# Reshaping a helical minibinder against a DUF1398 family protein

The starting design was a helical minibinder of 84 residues, set against a DUF1398 family protein from Polynucleobacter sp. All structures and binding effects described here came from computation, and none was measured.

Target: MIDQNTKTVIEACAQKSHDGLITFPEVLGQLVSVGVQSYFVDYRLAYITYYLNSNEAYQIPTEMPTLPVPSPFKKEEMISAIRRAQGDQVRYPEFLRLTMLAGCVGYTVWITGKHVTYFGAQGETHIEHFPGQ

Starting binder: MMTEEEFWERFERLVDDFERRAARAGPEERQRLAERFFRRALRLAYRYARSGPRSQWGLVAVYQFALEAGLSAAEIQAIQRELQ

The two are predicted to dock like this:
């Protein structure tokens, strides 16, 4: 059973991301501190599923853009959106919209695995590794 | 102002110091060493994080190594709350 503090941190991180009040590395630091191993953002379901080191899972609803229907997966447009987000040129809600327009249907942040996998509807993938250490 | 290179060099020294001391420590001392490491590393990472968005990856690394050093998520959270 997942404790209340863990749920509170997870929910706060998700809300702050949508409000533009927290950066991606800050989110990852908070999630690691409460034992999150990975999480999947499902664009079509509009949910985020967090997987803990305890092998428990916690799922919350999330806001998704109202621009429906996946486009074909366009890797160059995916990369452009990611680079703009990394450069602080777009906030999280716009990042979601841009990646959705590029054909993304979801992504998994592998916190322990130190990378992000973005998925297209036909199983296409694009992998972004965390910055070097 | 701390540079990226300076942060990673100092963080690596903290990890090396912990590993050297922990190798010779019994369980209780190992726990104290891990907590001391995490407090020091977390303070260093907070200072570095002031340099910009990219520098916040230092916090990610510190939390990840705290788990490798043997701290539980509950212990990490307790220390984090103490320093905030």
């Amino acid at each position: 059973m997942i404790d209340q503090n863990t749920k509170t941190v997870i929910e706060a991180c998700a809300q702050k991301s949508h409000d533009g009040l927290i950066t991606f590395p800050e989110v990852l630091g908070q999630l690691v501190s409460v034992g999150v191993q990975s999480y999947f953002v499902d664009y079509r379901l509009a949910y985020i599923t967090y997987y803990l080191n305890s092998n428990e899972a916690y799922q919350i609803p999330t806001e998704m853009p109202t621009l429906p229907v996946p486009s074909p997966f366009k890797k160059e447009e995916m990369i452009s959106a990611i680079r703009r987000a990394q450069g602080d040129q777009v906030r999280y809600p716009e990042f979601l919209r841009l990646t959705m327009l590029a054909g993304c249907v979801g992504y998994t942040v592998w916190i322990t695995g130190k990378h992000v996998t973005y998925f297209g509807a036909q199983g296409e993938t694009h992998i972004e590794h965390f910055p070097g250490q | 102002m701390m540079t990226e290179e300076e942060f990673w060099e100092r963080f690596e020294r903290l990890v090396d110091d912990f590993e050297r001391r922990a190798a010779r420590a019994g369980p209780e001392e190992r726990q104290r060493l891990a907590e001391r490491f995490f407090r020091r590393a977390l303070r260093l990472a907070y200072r570095y994080a002031r340099s910009g968005p990219r520098s916040q990856w230092g916090l990610v690394a510190v939390y990840q190594f705290a788990l490798e050093a043997g701290l539980s998520a509950a212990e990490i959270q307790a220390i984090q709350r103490e320093l905030q």

The binder presented its third and fourth helices to the target. From helix 3, Gln56 hydrogen-bonded to the target's Thr23 and Glu26, while Trp57 and Val60 covered a hydrophobic patch around Pro25 and Leu28. The binder's Tyr63 lay along the target helix bearing Val32 and Ser33, and its Gln64 reached target Ile111. From helix 4, Ile76 and Gln77 met target Ser33, with Gln77 also bonding to Asn5.

Each variant was made from the best design so far, the parent sequence, and compared with it.

## 1. Trp57Ile and Gln80His

With Trp57Ile and Gln80His, the modelled interaction got weaker. The binder's Trp57 had spanned target Phe24, Pro25, Leu28, Phe130 and Pro131, whereas Gln80, in helix 4, only grazed the target. The variant could not be placed reliably, so its contacts were unknown. Isoleucine probably covers too little of the patch to replace an indole ring, though the histidine may have contributed.

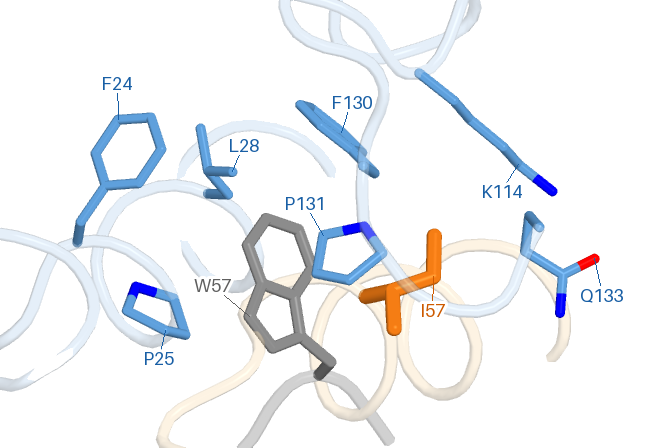
Trp57Ile near target Phe24, Pro25, Leu28, Phe130 and Pro131, with the old side chain gray, the new one orange and target residues blue. Dashes in these pictures mark polar contacts in a single prediction; the discussion ignores those that don't recur across predictions.

## 2. Trp57Val, Ala73Pro and Gln77Met

Combining Trp57Val, Ala73Pro and Gln77Met gave a predicted loss, with no dependable binding mode. Valine is smaller still than isoleucine, proline can disrupt helix 4, and methionine cannot reproduce Gln77's hydrogen bonds to target Asn5 and the Ser33 backbone. Any of these could have been responsible.

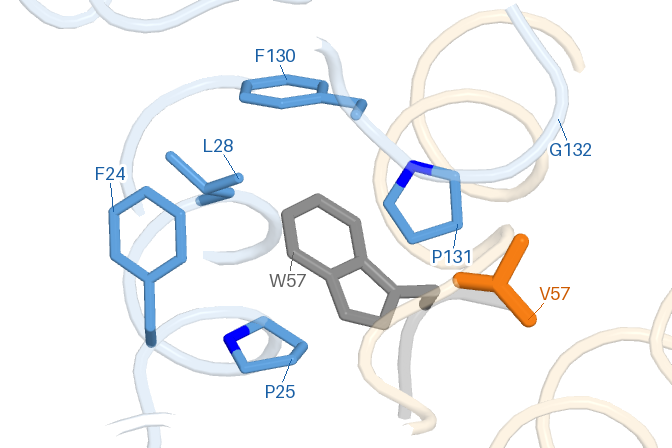
Trp57Val beside target Phe24, Pro25, Leu28, Phe130 and Pro131.

## 3. Ile76Lys and Gln80Asp

Predicted affinity fell when Ile76Lys and Gln80Asp were made together in helix 4. Ile76 had rested against target Ser33, and Gln80 had brushed Gln30 and Ser33. Charges may be costly to bury against this neutral surface, but the new arrangement was too uncertain to check.

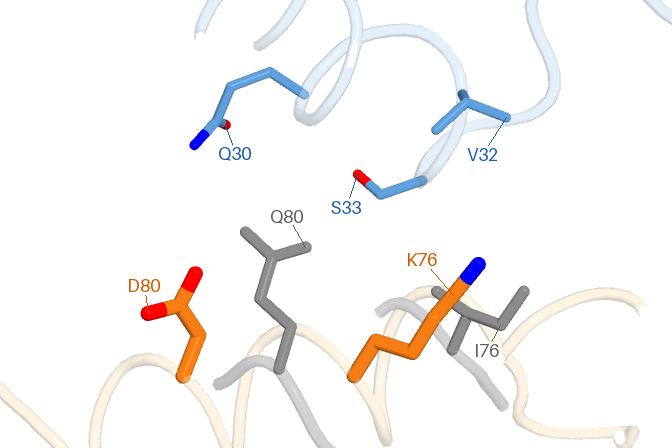
Ile76Lys and Gln80Asp with target Gln30, Val32 and Ser33.

## 4. Gln56Leu and Gln77Lys

The pair Gln56Leu and Gln77Lys weakened the modelled interaction and left the binder's position unresolved. Both glutamines had been hydrogen-bonding to the target. Leucine offers no polar group to target Thr23 and Glu26, and lysine changes both reach and charge near Asn5, so lost polar pairing was a plausible cause.

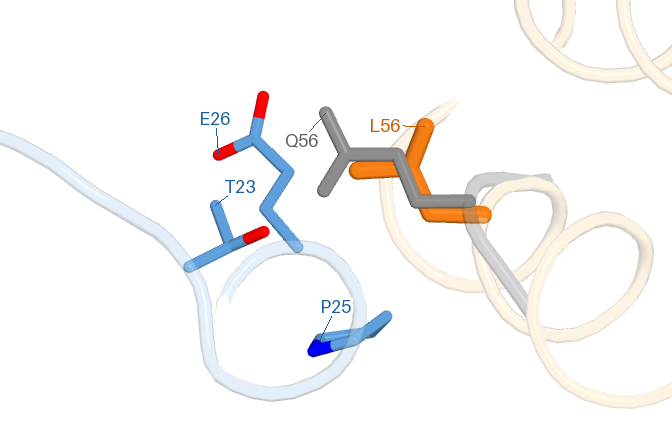
Gln56Leu next to target Thr23, Pro25 and Glu26.

## 5. Gln56Glu, Tyr63Arg and Arg81Lys

A predicted loss followed Gln56Glu, Tyr63Arg and Arg81Lys, and no trustworthy complex emerged. Glutamate keeps glutamine's shape but would put a negative charge beside target Glu26. Arginine removed the ring that had covered target Gly29, Val32 and Ser33. Arg81, in helix 4, had no stable contact and was the least likely contributor.

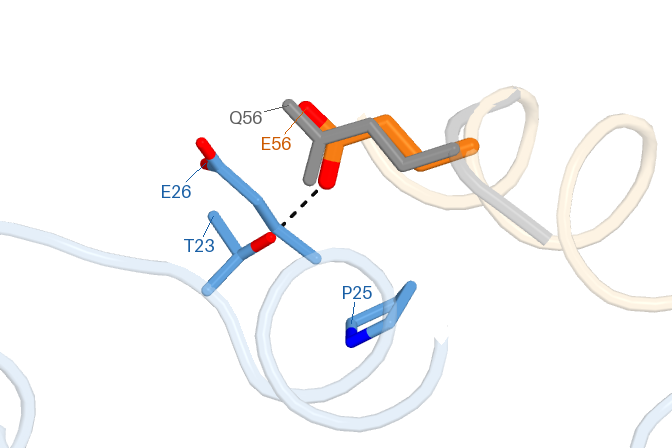
Gln56Glu alongside target Thr23, Pro25 and Glu26.

## 6. Ala61Val and Gln77Asn

Ala61Val with Gln77Asn lowered predicted affinity, again without a reliable placement. Asparagine retains the amide but is a carbon shorter, perhaps too short to bridge target Asn5 and Ser33. Ala61 had made no lasting target contact, although a branched valine there might have disturbed helix 3.

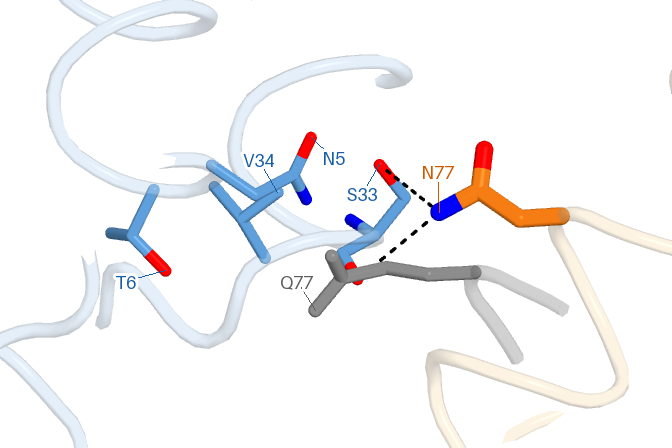
Gln77Asn near target Asn5, Thr6, Ser33 and Val34.

## 7. Leu67Gln

The single replacement Leu67Gln made the modelled interaction stronger. Leu67, in helix 3, had only skimmed target Val32 and Asn53, while the glutamine settled against Val32. Its longer side chain and polar tip may suit a spot where hydrophobic and polar surface meet. The binder's Gln77 lost its bond to the target's Ser33 backbone, yet the net effect was favorable, and this variant became the parent sequence.

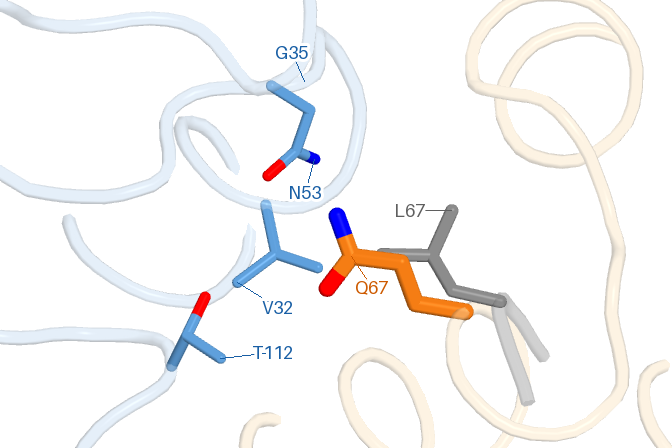
Leu67Gln among target Val32, Gly35, Asn53 and Thr112.

## 8. Tyr63His

Tyr63His alone produced a predicted loss, and the binder could no longer be positioned with confidence. The tyrosine had lain over target Gly29, Val32 and Ser33. Glycine leaves room on a helix surface for a broad ring, and the smaller, more polar histidine presumably filled it less well.

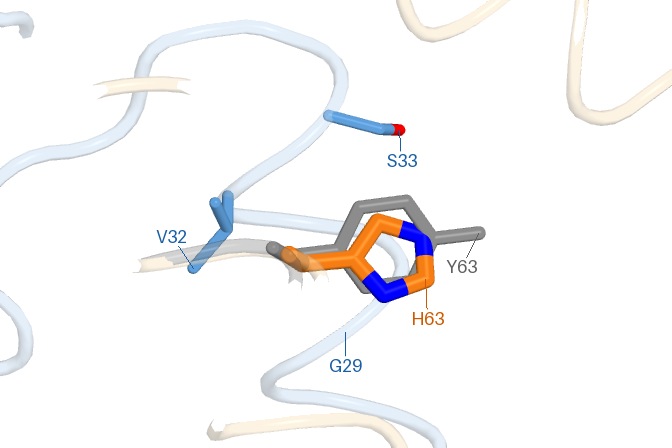
Tyr63His against target Gly29, Val32 and Ser33.

## 9. Pro53Ile and Gln64Val

Predicted affinity rose sharply with Pro53Ile and Gln64Val, both in helix 3. Where the proline had scarcely reached target Pro25, isoleucine made contact with both Thr23 and Pro25. Val64 gave up the glutamine's hydrogen bond to the target's Ile111 backbone and its contact with Lys114, and instead nestled against Ile111.

Elsewhere, binder Trp8 gained contact with target Gly132, Val60 with Phe130, and Gln67 formed a hydrogen bond to Asn53, while Gln77 stopped leaning on Ser33. Better hydrophobic fit probably outweighed the lost bond, though the credit could not be divided. Both replacements were carried forward.

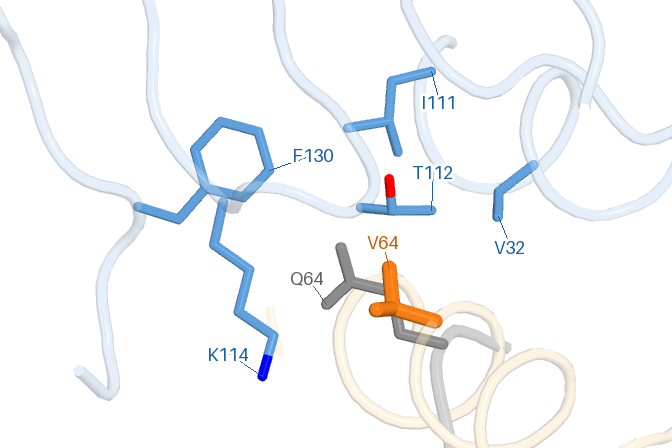
Gln64Val with target Val32, Ile111, Thr112, Lys114 and Phe130.

## 10. Glu9Asp

Glu9Asp left predicted affinity essentially unchanged. This helix 1 position had no steady target contact with either residue, and the charge was conserved. The parent sequence kept Glu9.

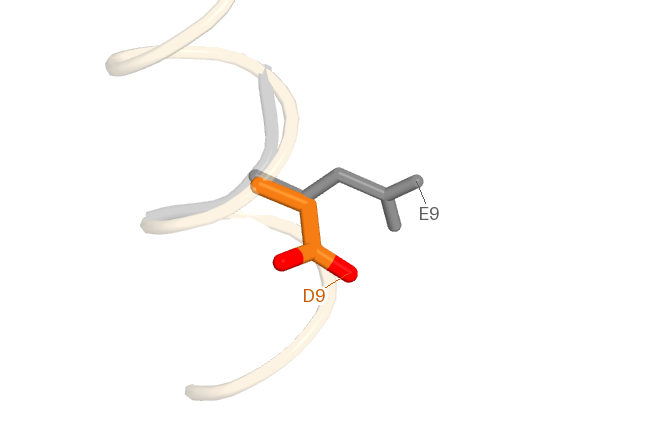
Glu9Asp, with no target residue close enough to draw.

## 11. Trp8Thr, Gln67Tyr and Gln77Phe

Together, Trp8Thr, Gln67Tyr and Gln77Phe caused a large predicted loss. The binder shifted on the target, and Thr8 only grazed Gly132, where the tryptophan had rested. Tyr67 lay over target Gly29, Val32 and Ser33, without the glutamine's bonds to Asn53 and the Val32 backbone. Phe77 met target Gln30 and made no bond to Asn5.

The shift also cost binder Ile53 its packing and Gln56 its bond to Thr23, and brought binder Arg54 near the like-charged target Arg83. The new rings found surface to cover, apparently at the expense of the original alignment.

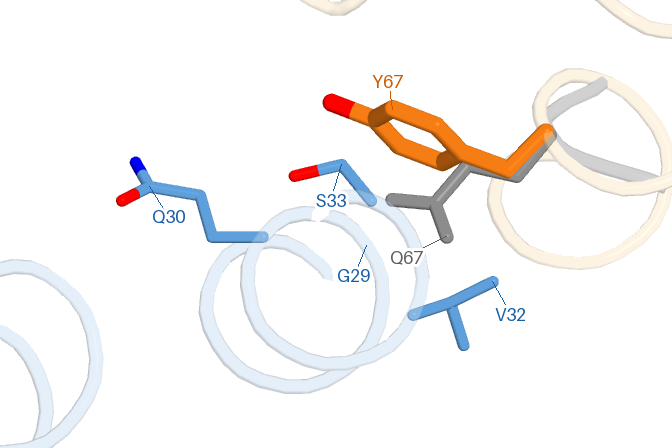
Gln67Tyr with target Gly29, Gln30, Val32 and Ser33, the old binder laid onto the new pose.

## 12. Gln31Asn and Tyr46Arg

Gln31Asn and Tyr46Arg yielded a predicted gain. Neither helix 2 position held a target contact before or after, so the interface did not explain it. An effect on the binder's own fold was possible. Both entered the parent sequence.

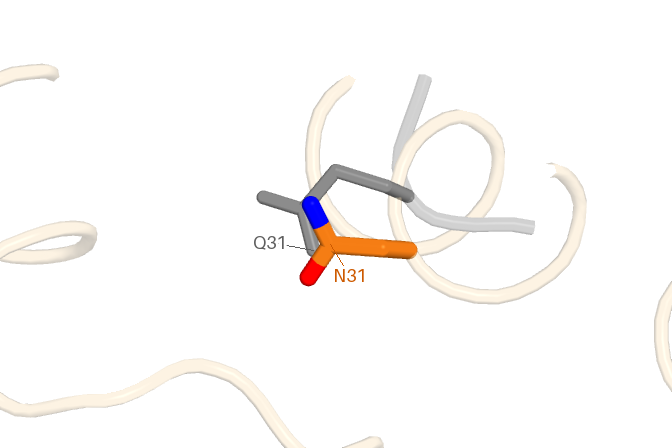
Gln31Asn, with no target residue within drawing range.

## 13. Val64Tyr, Ile76Asp and Gln77Phe

The modelled interaction became much weaker with Val64Tyr, Ile76Asp and Gln77Phe. Tyr64 actually touched more than valine had, reaching target Val32, Ile111 and Lys114 and bonding to the Ile111 backbone. But Asp76 and Phe77 both lost hold of the target, forfeiting the packing on Ser33 and the glutamine's hydrogen bonds.

Binder Val60 also parted from target Phe130, Gln67 from Asn53, and Ala73 from Val34. The tyrosine may have propped the interface open, or the helix 4 replacements may have released that edge.

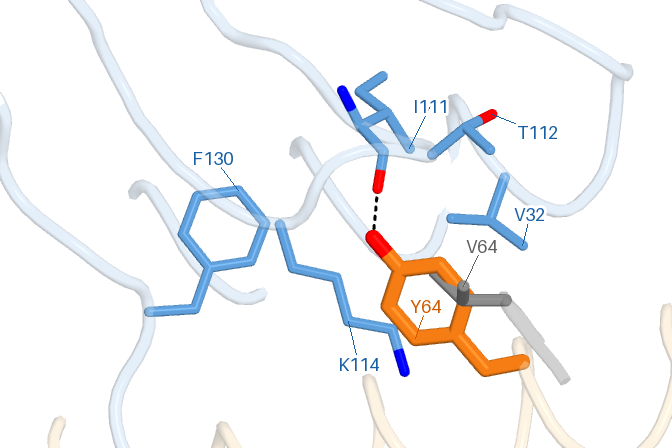
Val64Tyr among target Val32, Ile111, Thr112, Lys114 and Phe130.

## 14. Glu4Ser, Phe38Leu and Ser55Gly

With Glu4Ser, Phe38Leu and Ser55Gly, predicted affinity rose. These positions, in helices 1, 2 and 3 respectively, had no persistent target contact in either design, leaving the cause unclear. All three were retained.

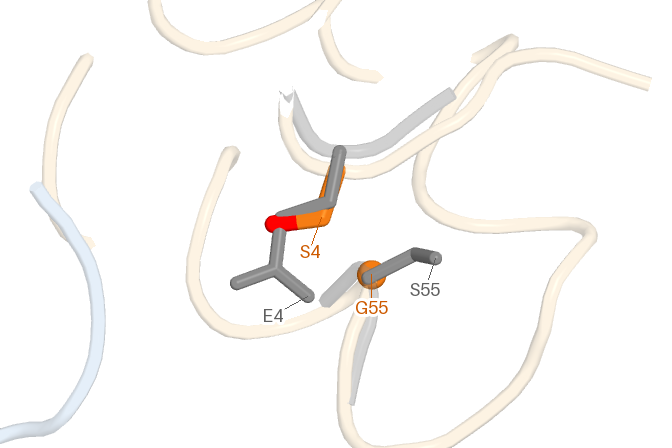
Glu4Ser and Ser55Gly, with no target residue near enough to show.

## 15. Ile53Arg and Gln56Gly

Ile53Arg paired with Gln56Gly brought a predicted loss. Arg53 formed a salt bridge with target Asp88 but abandoned Thr23 and Pro25. Gly56, lacking a side chain, lost the bonds to target Thr23 and Glu26 and only brushed Pro25. The salt bridge and added contact between binder Gln77 and target Val34 seemed insufficient to make up for uncovering this site.

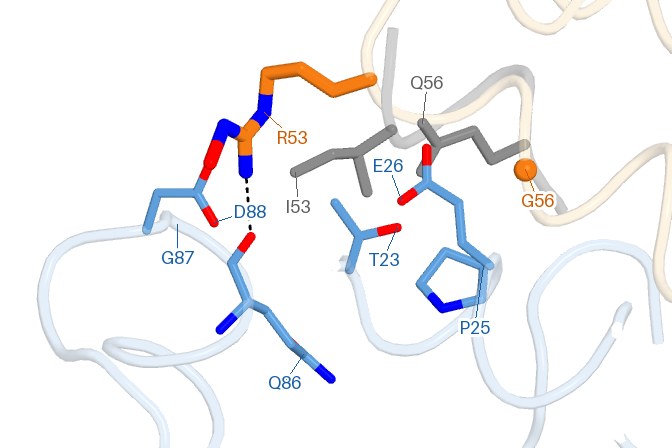
Gln56Gly and Ile53Arg with target Thr23, Pro25, Glu26 and Asp88.

## 16. Gln56Phe and Tyr63Trp

Gln56Phe and Tyr63Trp weakened the modelled interaction severely, leaving no credible binding mode. Phenylalanine cannot replace the hydrogen bonds to target Thr23 and Glu26, and tryptophan may have been too bulky for the surface around Gly29. Their separate effects were unknown.

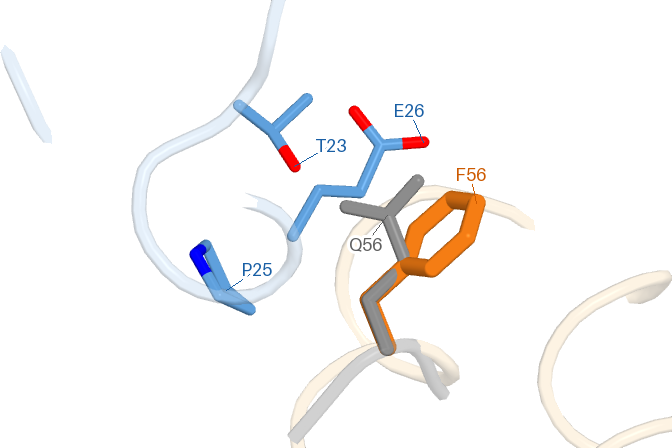
Gln56Phe beside target Thr23, Pro25 and Glu26.

## The final design and the target's preferences

Variant 14 was the best overall, with a confidently modelled interface and a large predicted gain over the start. It carried Glu4Ser, Gln31Asn, Phe38Leu, Tyr46Arg, Pro53Ile, Ser55Gly, Gln64Val and Leu67Gln.

Final binder: MMTSEEFWERFERLVDDFERRAARAGPEERNRLAERFLRRALRLARRYARSGIRGQWGLVAVYVFAQEAGLSAAEIQAIQRELQ

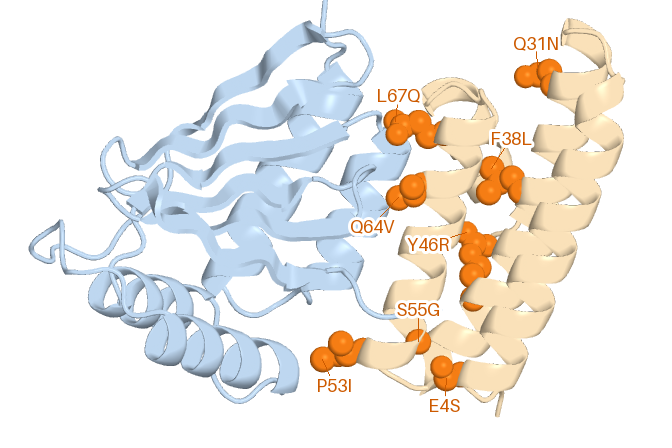
The final complex, with the target pale blue, the binder pale orange and side chains that differ from the start as orange spheres.

The predictions favored a largely hydrophobic face on binder helix 3. Trp57 and Val60 covered the target's Pro25, Leu28 and Phe130, flanked by branched aliphatic residues, Ile53 on Thr23 and Pro25 and Val64 on Ile111 and Thr112. Tyr63 supplied a ring over target Gly29, Val32 and Ser33. At the edges, binder Trp8, Ala73 and Ile76 met target Gly132, Val34 and Ser33, respectively.

Neutral amides were favored at the polar sites, with binder Gln56 bonding to target Thr23 and Glu26, and Gln77 to Asn5. Glutamine also outperformed leucine at binder position 67, although it was not among the final model's steady contacts.

The predictions argued against shrinking Trp57, replacing Tyr63, charging position 76, or giving up the glutamines at 56 and 77. Of these, only Tyr63His was tested alone, so the rest remained inferences from combined replacements. New rings or a new salt bridge brought no predicted benefit in variants that also lost established contacts.